# Fitting a minibinder to methylmalonyl-CoA epimerase

The site on this methylmalonyl-CoA epimerase from Thermaceae posed a mixed chemical problem. Nonpolar side chains lay among arginines, glutamates and exposed backbone, so a binder had to cover greasy surface without leaving polar groups buried and unpaired.

Target sequence: MRLHHVGIAVEDLEEAKARYLLLGFSPLAEGEVAAQGVRVAMLRGEGETLLELLAPLGPDTPVGRFLERRGPGLHHLAFATGQIEEDLARLKAEGAKLIDEVPRPGFGGHRVAFLHPAFGLGVLWELVEA

Starting minibinder, 67 residues: MSKEQREFYKFFDEHREELEKVGVFLPKKFNYENGLELAGLIQQAYDVKDKLSPEVREKFERLLSGR

Structure prediction before any mutation:
Amino acid sequence: MRLHHVGIAVEDLEEAKARYLLLGFSPLAEGEVAAQGVRVAMLRGEGETLLELLAPLGPDTPVGRFLERRGPGLHHLAFATGQIEEDLARLKAEGAKLIDEVPRPGFGGHRVAFLHPAFGLGVLWELVEA
Amino acid sequence: MSKEQREFYKFFDEHREELEKVGVFLPKKFNYENGLELAGLIQQAYDVKDKLSPEVREKFERLLSGR
């Protein structure tokens, strides 16, 4: 699998976008993922790996609680798959612990699934069907 | 919701007071439809698992392993 994006929790989406634009990243897409309680900005640099900036839609959301506990910073890593159901079944068979055994809708309508943070050694892992 | 997911939410409800004492931020009411809800709760508990009582930590680690 390739690294699809790095997810970054931020308090102010517009300020964060402006900072990454200074580094030469350009906006690719932006919108809300109501099912996750976030507003997302996807930024593209020179490589294939994207940056995903996540701002919470409210304080009592998973990312809002992340910000309260840890402050702004690295939130998750996302790995690209062409066949998300096949990869989830293989990972489960190999002993990985899944949060989502069935993919769910993510940003831009891409199907996603989160892996168990203990399997990611304290890092939240996401599969993205791309 | 899978059986495993239900067991995690039950664990968080059953041990709410101990978890909150060691710094886990639990919502009053879980949002089962939010795809980041359980992941965030597990990550918080994982970060502080060494501060949990031996009994509660053992229960959490069994859920993590699926045993």

All structures and binding changes here were predicted by computer, not measured in the lab. Each design added swaps to the reference, the best binder so far. Swaps always name binder residues, and target residues are marked as such.

Design 1 combined F8Q/E37M. F8 had rested on target H116, and E37 had formed a salt bridge with target R65. Scoring suggested far poorer binding, and the starting design remained the reference. The binder could not be placed reliably. Losing either the ring or the charge pair may have been responsible.

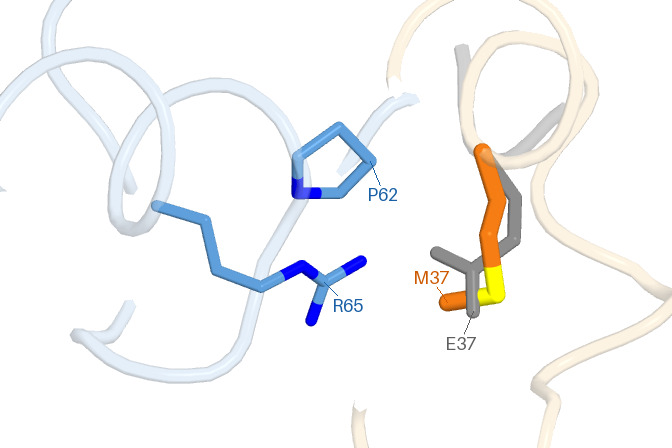
E37M overlaid on the reference pose near target P62 and R65, with the old side chain gray, the new one orange and target residues blue. The close-ups each come from a single predicted structure, whose polar contacts are dashed; the description keeps to bonds found in a majority of the models.

Design 2 altered the binder by L36W/E37L. L36 had nestled among target Q36, P62, H75 and F114, beside the bridge from E37 to target R65. The predicted grip was greatly loosened. No dependable arrangement emerged. Tryptophan may have overfilled the leucine's space, and leucine at 37 offered the arginine no countercharge.

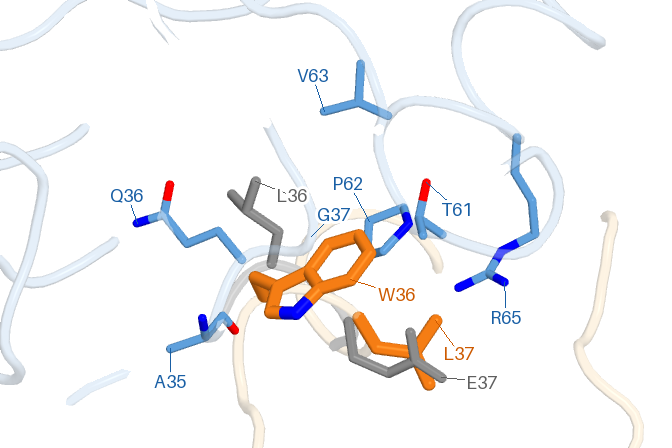
L36W/E37L overlaid on the reference pose near target Q36, P62 and R65.

Design 3 introduced Q5D/Y32P. Q5, in helix 1, had hydrogen-bonded to the backbone of target I99, while loop residue Y32 had no regular partner. The bottom line was improved predicted binding, and this became the reference. D5 only grazed target I99, P32 brushed target R104, and binder G23 lost its backbone hydrogen bond to target R69. These contacts did not explain the gain.

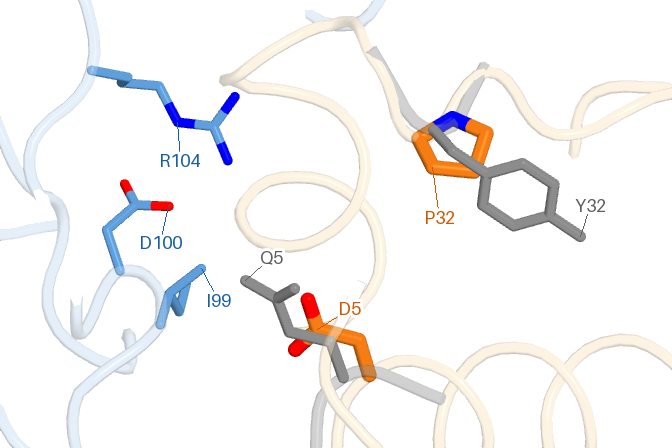
Q5D/Y32P with target I99, D100 and R104.

Design 4 carried E4R/F25W. E4, in helix 1, had no lasting contact, and loop residue F25 had lain against target R65 and E68. This binder was predicted to underperform the reference. W25 reached additionally to target P59 and D60, but R4 merely skimmed target L98. Binder G35 and Q43 lost hydrogen bonds to the target backbone while other bonds formed, so wider coverage may have cost fit elsewhere.

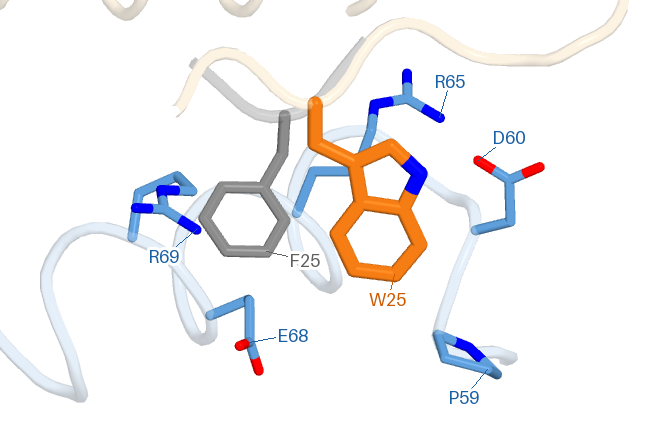
F25W with target P59, D60, R65 and E68.

Design 5 changed helix 2 by E37D/D47S/V48E. E37 had paired with target R65, D47 had paired with target R69 and R70, and V48 had just reached target R69. Scoring suggested much poorer binding. No convincing complex formed, although net charge was unchanged, hinting that the reach and placement of the acids mattered.

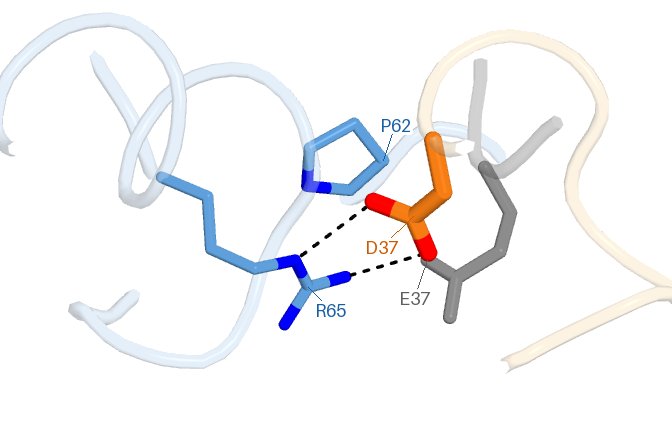
E37D with target P62 and R65.

Design 6 altered the binder by F8Y/G23A/I42Y. F8 had touched target H116, loop residue G23 had grazed target R69, and I42 in helix 2 had covered target H116 and P117. The modelled grip was loosened. Y8 hydrogen-bonded to target K97, the A23 backbone bonded to target R69, and Y42 kept the old partners. However, binder L36 left target H75 and binder Q43 left target P117. Added hydrogen bonds perhaps failed to repay the lost packing.

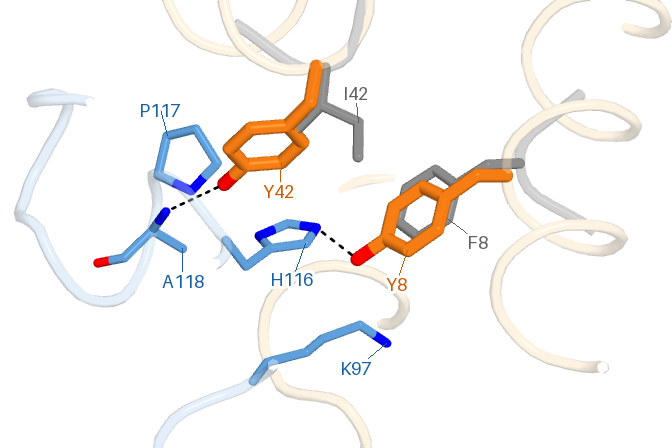
F8Y/I42Y with target K97, H116, P117 and A118.

Design 7 combined N34Q/E37H/I42V. Loop residue N34 had bonded to the backbone of target Q36 and touched target P62. E37 had bridged to target R65, and I42 had met target H116 and P117. The bottom line was far poorer predicted binding. The placement was too uncertain to read contacts from, but a longer amide, a missing acid or a smaller nonpolar group could each have hurt.

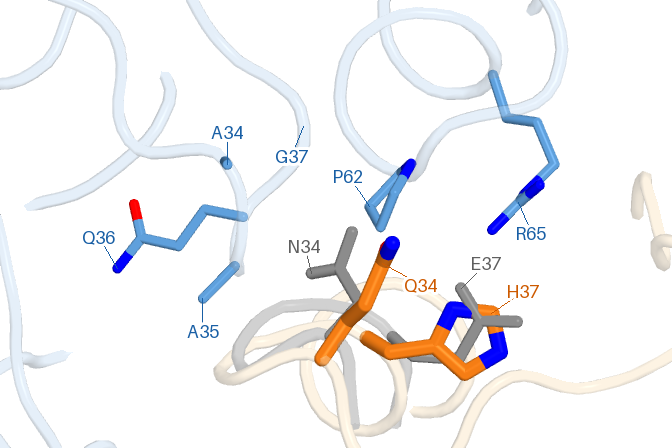
N34Q/E37H overlaid on the reference pose near target Q36, P62 and R65.

Design 8 carried E4I/P27A/L64A. E4 had lacked a stable partner, while loop residues P27 and L64 had leaned on target R65 and A118, respectively. This binder fell far below the reference in the prediction. It found no clear seat, possibly because the alanines removed packing surface and freed a loop that proline had restrained.

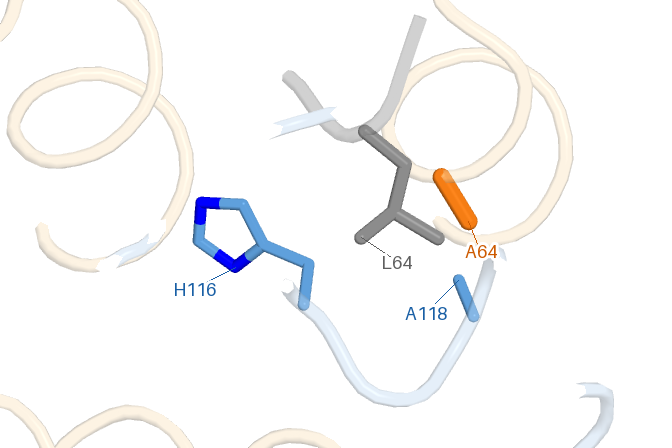
L64A with target H116 and A118.

Design 9 introduced A39N/L64H. A39, in helix 2, had sat against target L124, and L64 against target A118. Scoring suggested much weaker binding. No trustworthy pose resulted. Both swaps put polar groups at nonpolar contacts, where shedding water would probably have gone uncompensated.

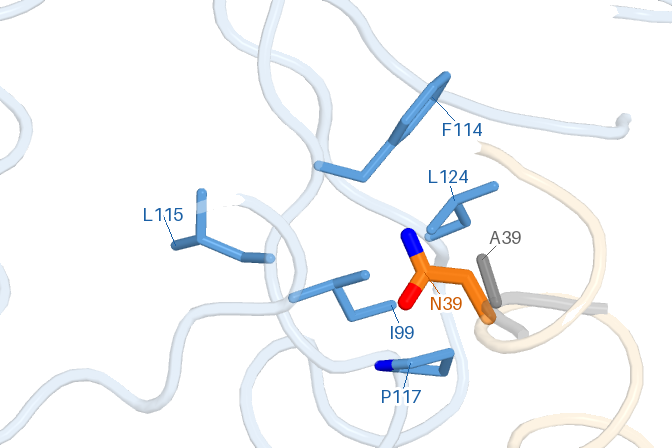
A39N overlaid on the reference pose near target F114, P117 and L124.

Design 10 altered helix 2 by L36A/E37G/Q43W. L36 had filled the space by target P62 and F114, and E37 had paired with target R65. Q43 had touched target R70 and P117 and bonded to the backbone of target G122. The computed grip was loosened severely. The binder's position was unresolved. A cavity, a helix-weakening glycine in place of an acid, and an oversized ring were all plausible causes.

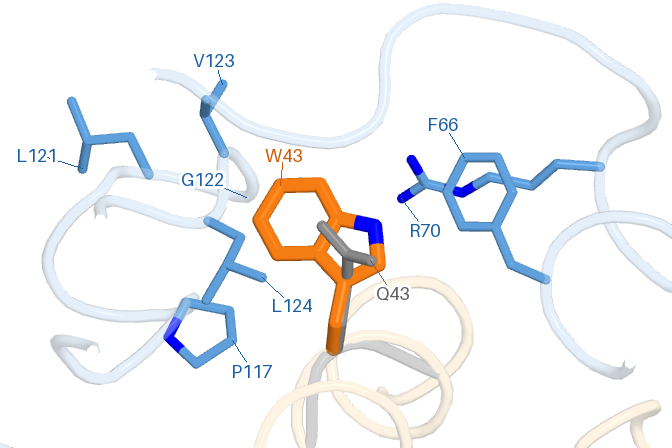
Q43W overlaid on the reference pose near target R70, P117 and G122.

Design 11 paired F25K/Q44W. F25 had spanned target R65 and E68, and Q44 in helix 2 had lain along target R69. The bottom line was poorer predicted binding. K25 made a salt bridge with target E68, and W44 covered target R65 and R69. Binder G35 lost its bond to target A35, and binder Y46 left target G122. An exposed charge pair may have been a poor trade for aromatic packing, though either swap could have been responsible.

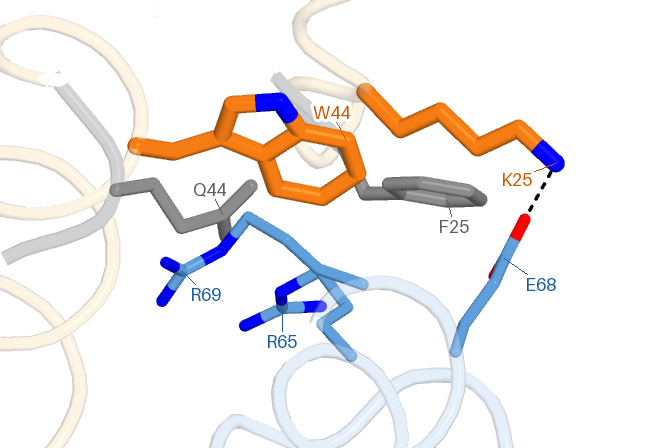
F25K/Q44W with target R65, E68 and R69.

Design 12 carried G35R/Q44Y. G35, just before helix 2, had bonded backbone to backbone with target A35, and Q44 had touched target R69. This binder was predicted to trail the reference by a wide margin. It had no settled placement. Such a close backbone approach may have left no room for arginine.

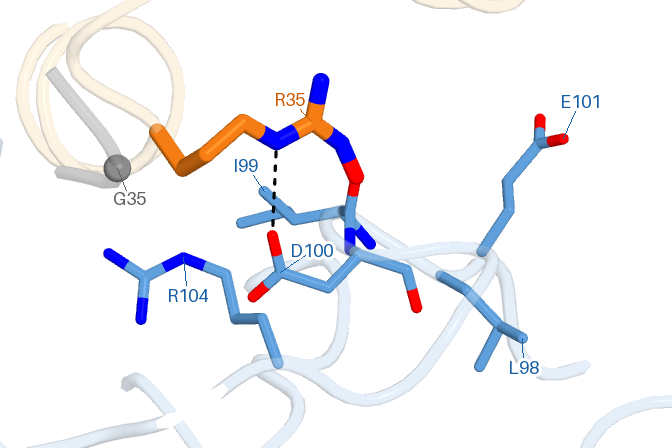
G35R with target L98, I99, E101 and R104.

Design 13 combined P27L/E37Y/Q43Y. P27 and E37 had both engaged target R65, while Q43 had met target R70, P117 and G122. Scoring suggested far poorer binding. No reliable complex appeared, perhaps because bulkier groups replaced a salt bridge and a well-placed hydrogen bond.

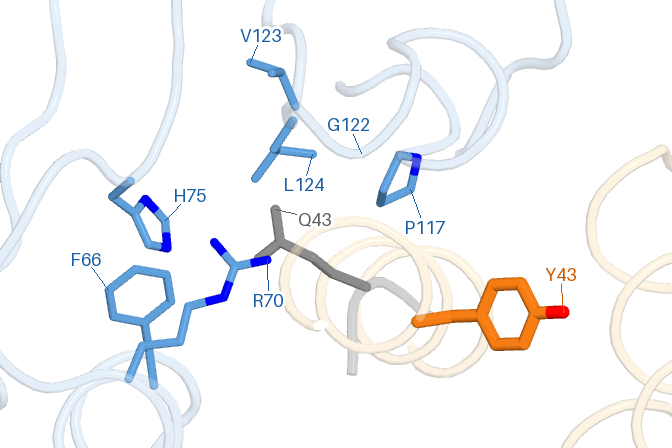
Q43Y overlaid on the reference pose near target R70, P117 and G122.

Design 14 altered the binder by E4R/F8T/F25W. E4 had held no steady partner, F8 had rested on target H116, and F25 on target R65 and E68. The predicted grip was greatly tightened, and this became the reference. R4 bonded to the backbone of target L98 and I99 and formed a salt bridge with target E101, while binder D5 paired with target R104. W25 again covered target P59, D60, R65 and E68, and T8 made no lasting contact. Only F8T separated this binder from design 4, so it made the difference in this background. Removing the ring probably let helix 1 settle where R4 and D5 could engage. The ringless glutamine in design 1 had come without those two residues and with the loss of E37.

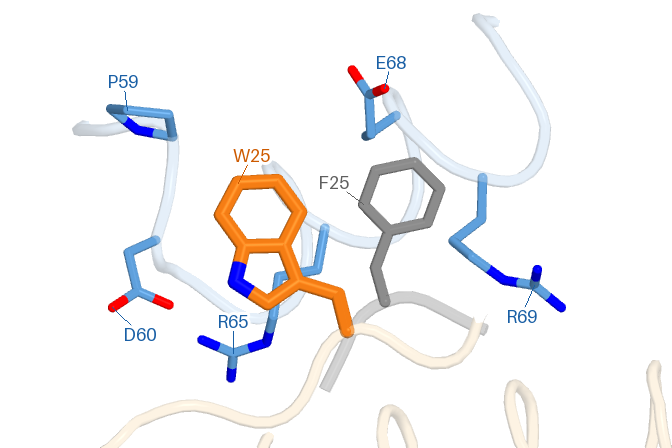
F25W with target P59, D60, R65, E68 and R69.

Design 15 introduced R4Q/A39L/Y46D. R4 had held target L98, I99 and E101, and A39 had fitted against target F114 and L124. Y46, in helix 2, had covered target P117, A118 and G122. The bottom line was much poorer predicted binding. The pose became uncertain, plausibly through lost charge at 4, crowding at 39 or lost aromatic surface at 46.

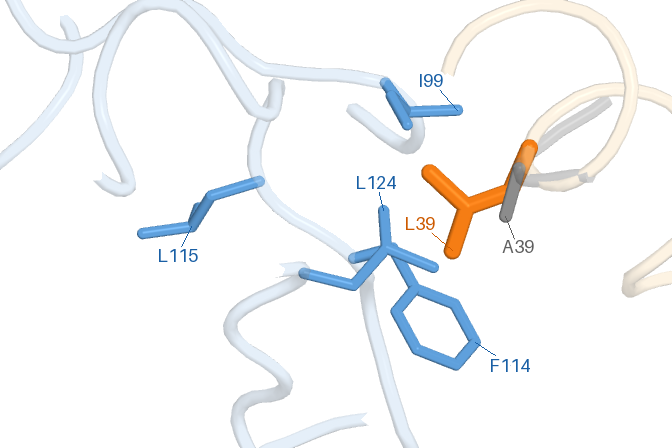
A39L overlaid on the reference pose near target I99, F114 and L124.

Design 16 carried R4K/Y46L. R4 had bonded to target L98, I99 and E101, and Y46 had lain over target P117, A118 and G122. This binder was predicted to underperform the reference badly. No credible placement was found. Lysine kept the charge but lacked arginine's spread of hydrogen-bond donors, and leucine lacked tyrosine's flat face, so either could have mattered.

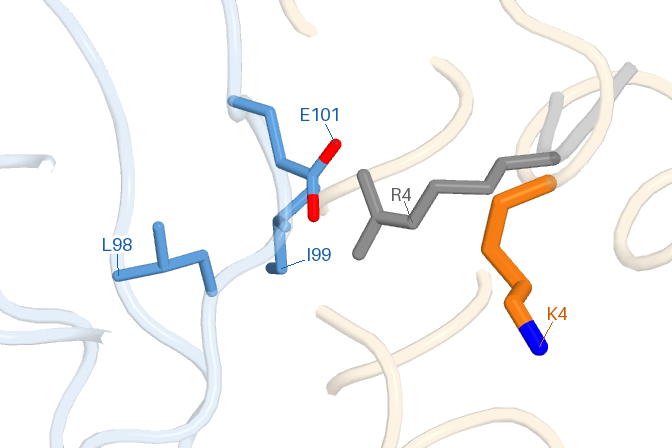
R4K overlaid on the reference pose near target L98, I99 and E101.

The best binder was design 14, which carried E4R/Q5D/F8T/F25W/Y32P and was predicted to bind far better than the start, with a confidently modelled interface.

Final sequence: MSKRDRETYKFFDEHREELEKVGVWLPKKFNPENGLELAGLIQQAYDVKDKLSPEVREKFERLLSGR

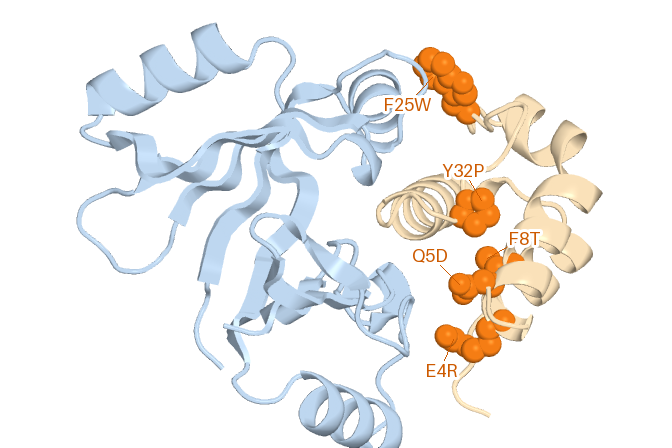
The whole final complex, with the target pale blue, the binder pale orange and side chains that differ from the start as orange spheres.

The predictions favored a binder whose helix 2 carried the central packing: leucine at 36, a small alanine at 39, isoleucine at 42, glutamine at 43 and an aromatic ring at 46. Acids at 37 and 47 flanked this core and met target R65 and R70. In the binder's loop, an aromatic at 25 and proline at 27 lay against target R65, while N34 and G35 sat close to the target backbone. In helix 1, arginine at 4 and aspartate at 5 paired with target E101 and R104 once position 8 held the smaller threonine.

The predictions disfavored designs that replaced E37, enlarged positions 35, 36, 39 or 43, or gave up Y46, L64 or the engaged R4. Those swaps always came with others, so each warning remained an inference. Overall, side chains that fitted together were favored over added bulk or isolated new bonds.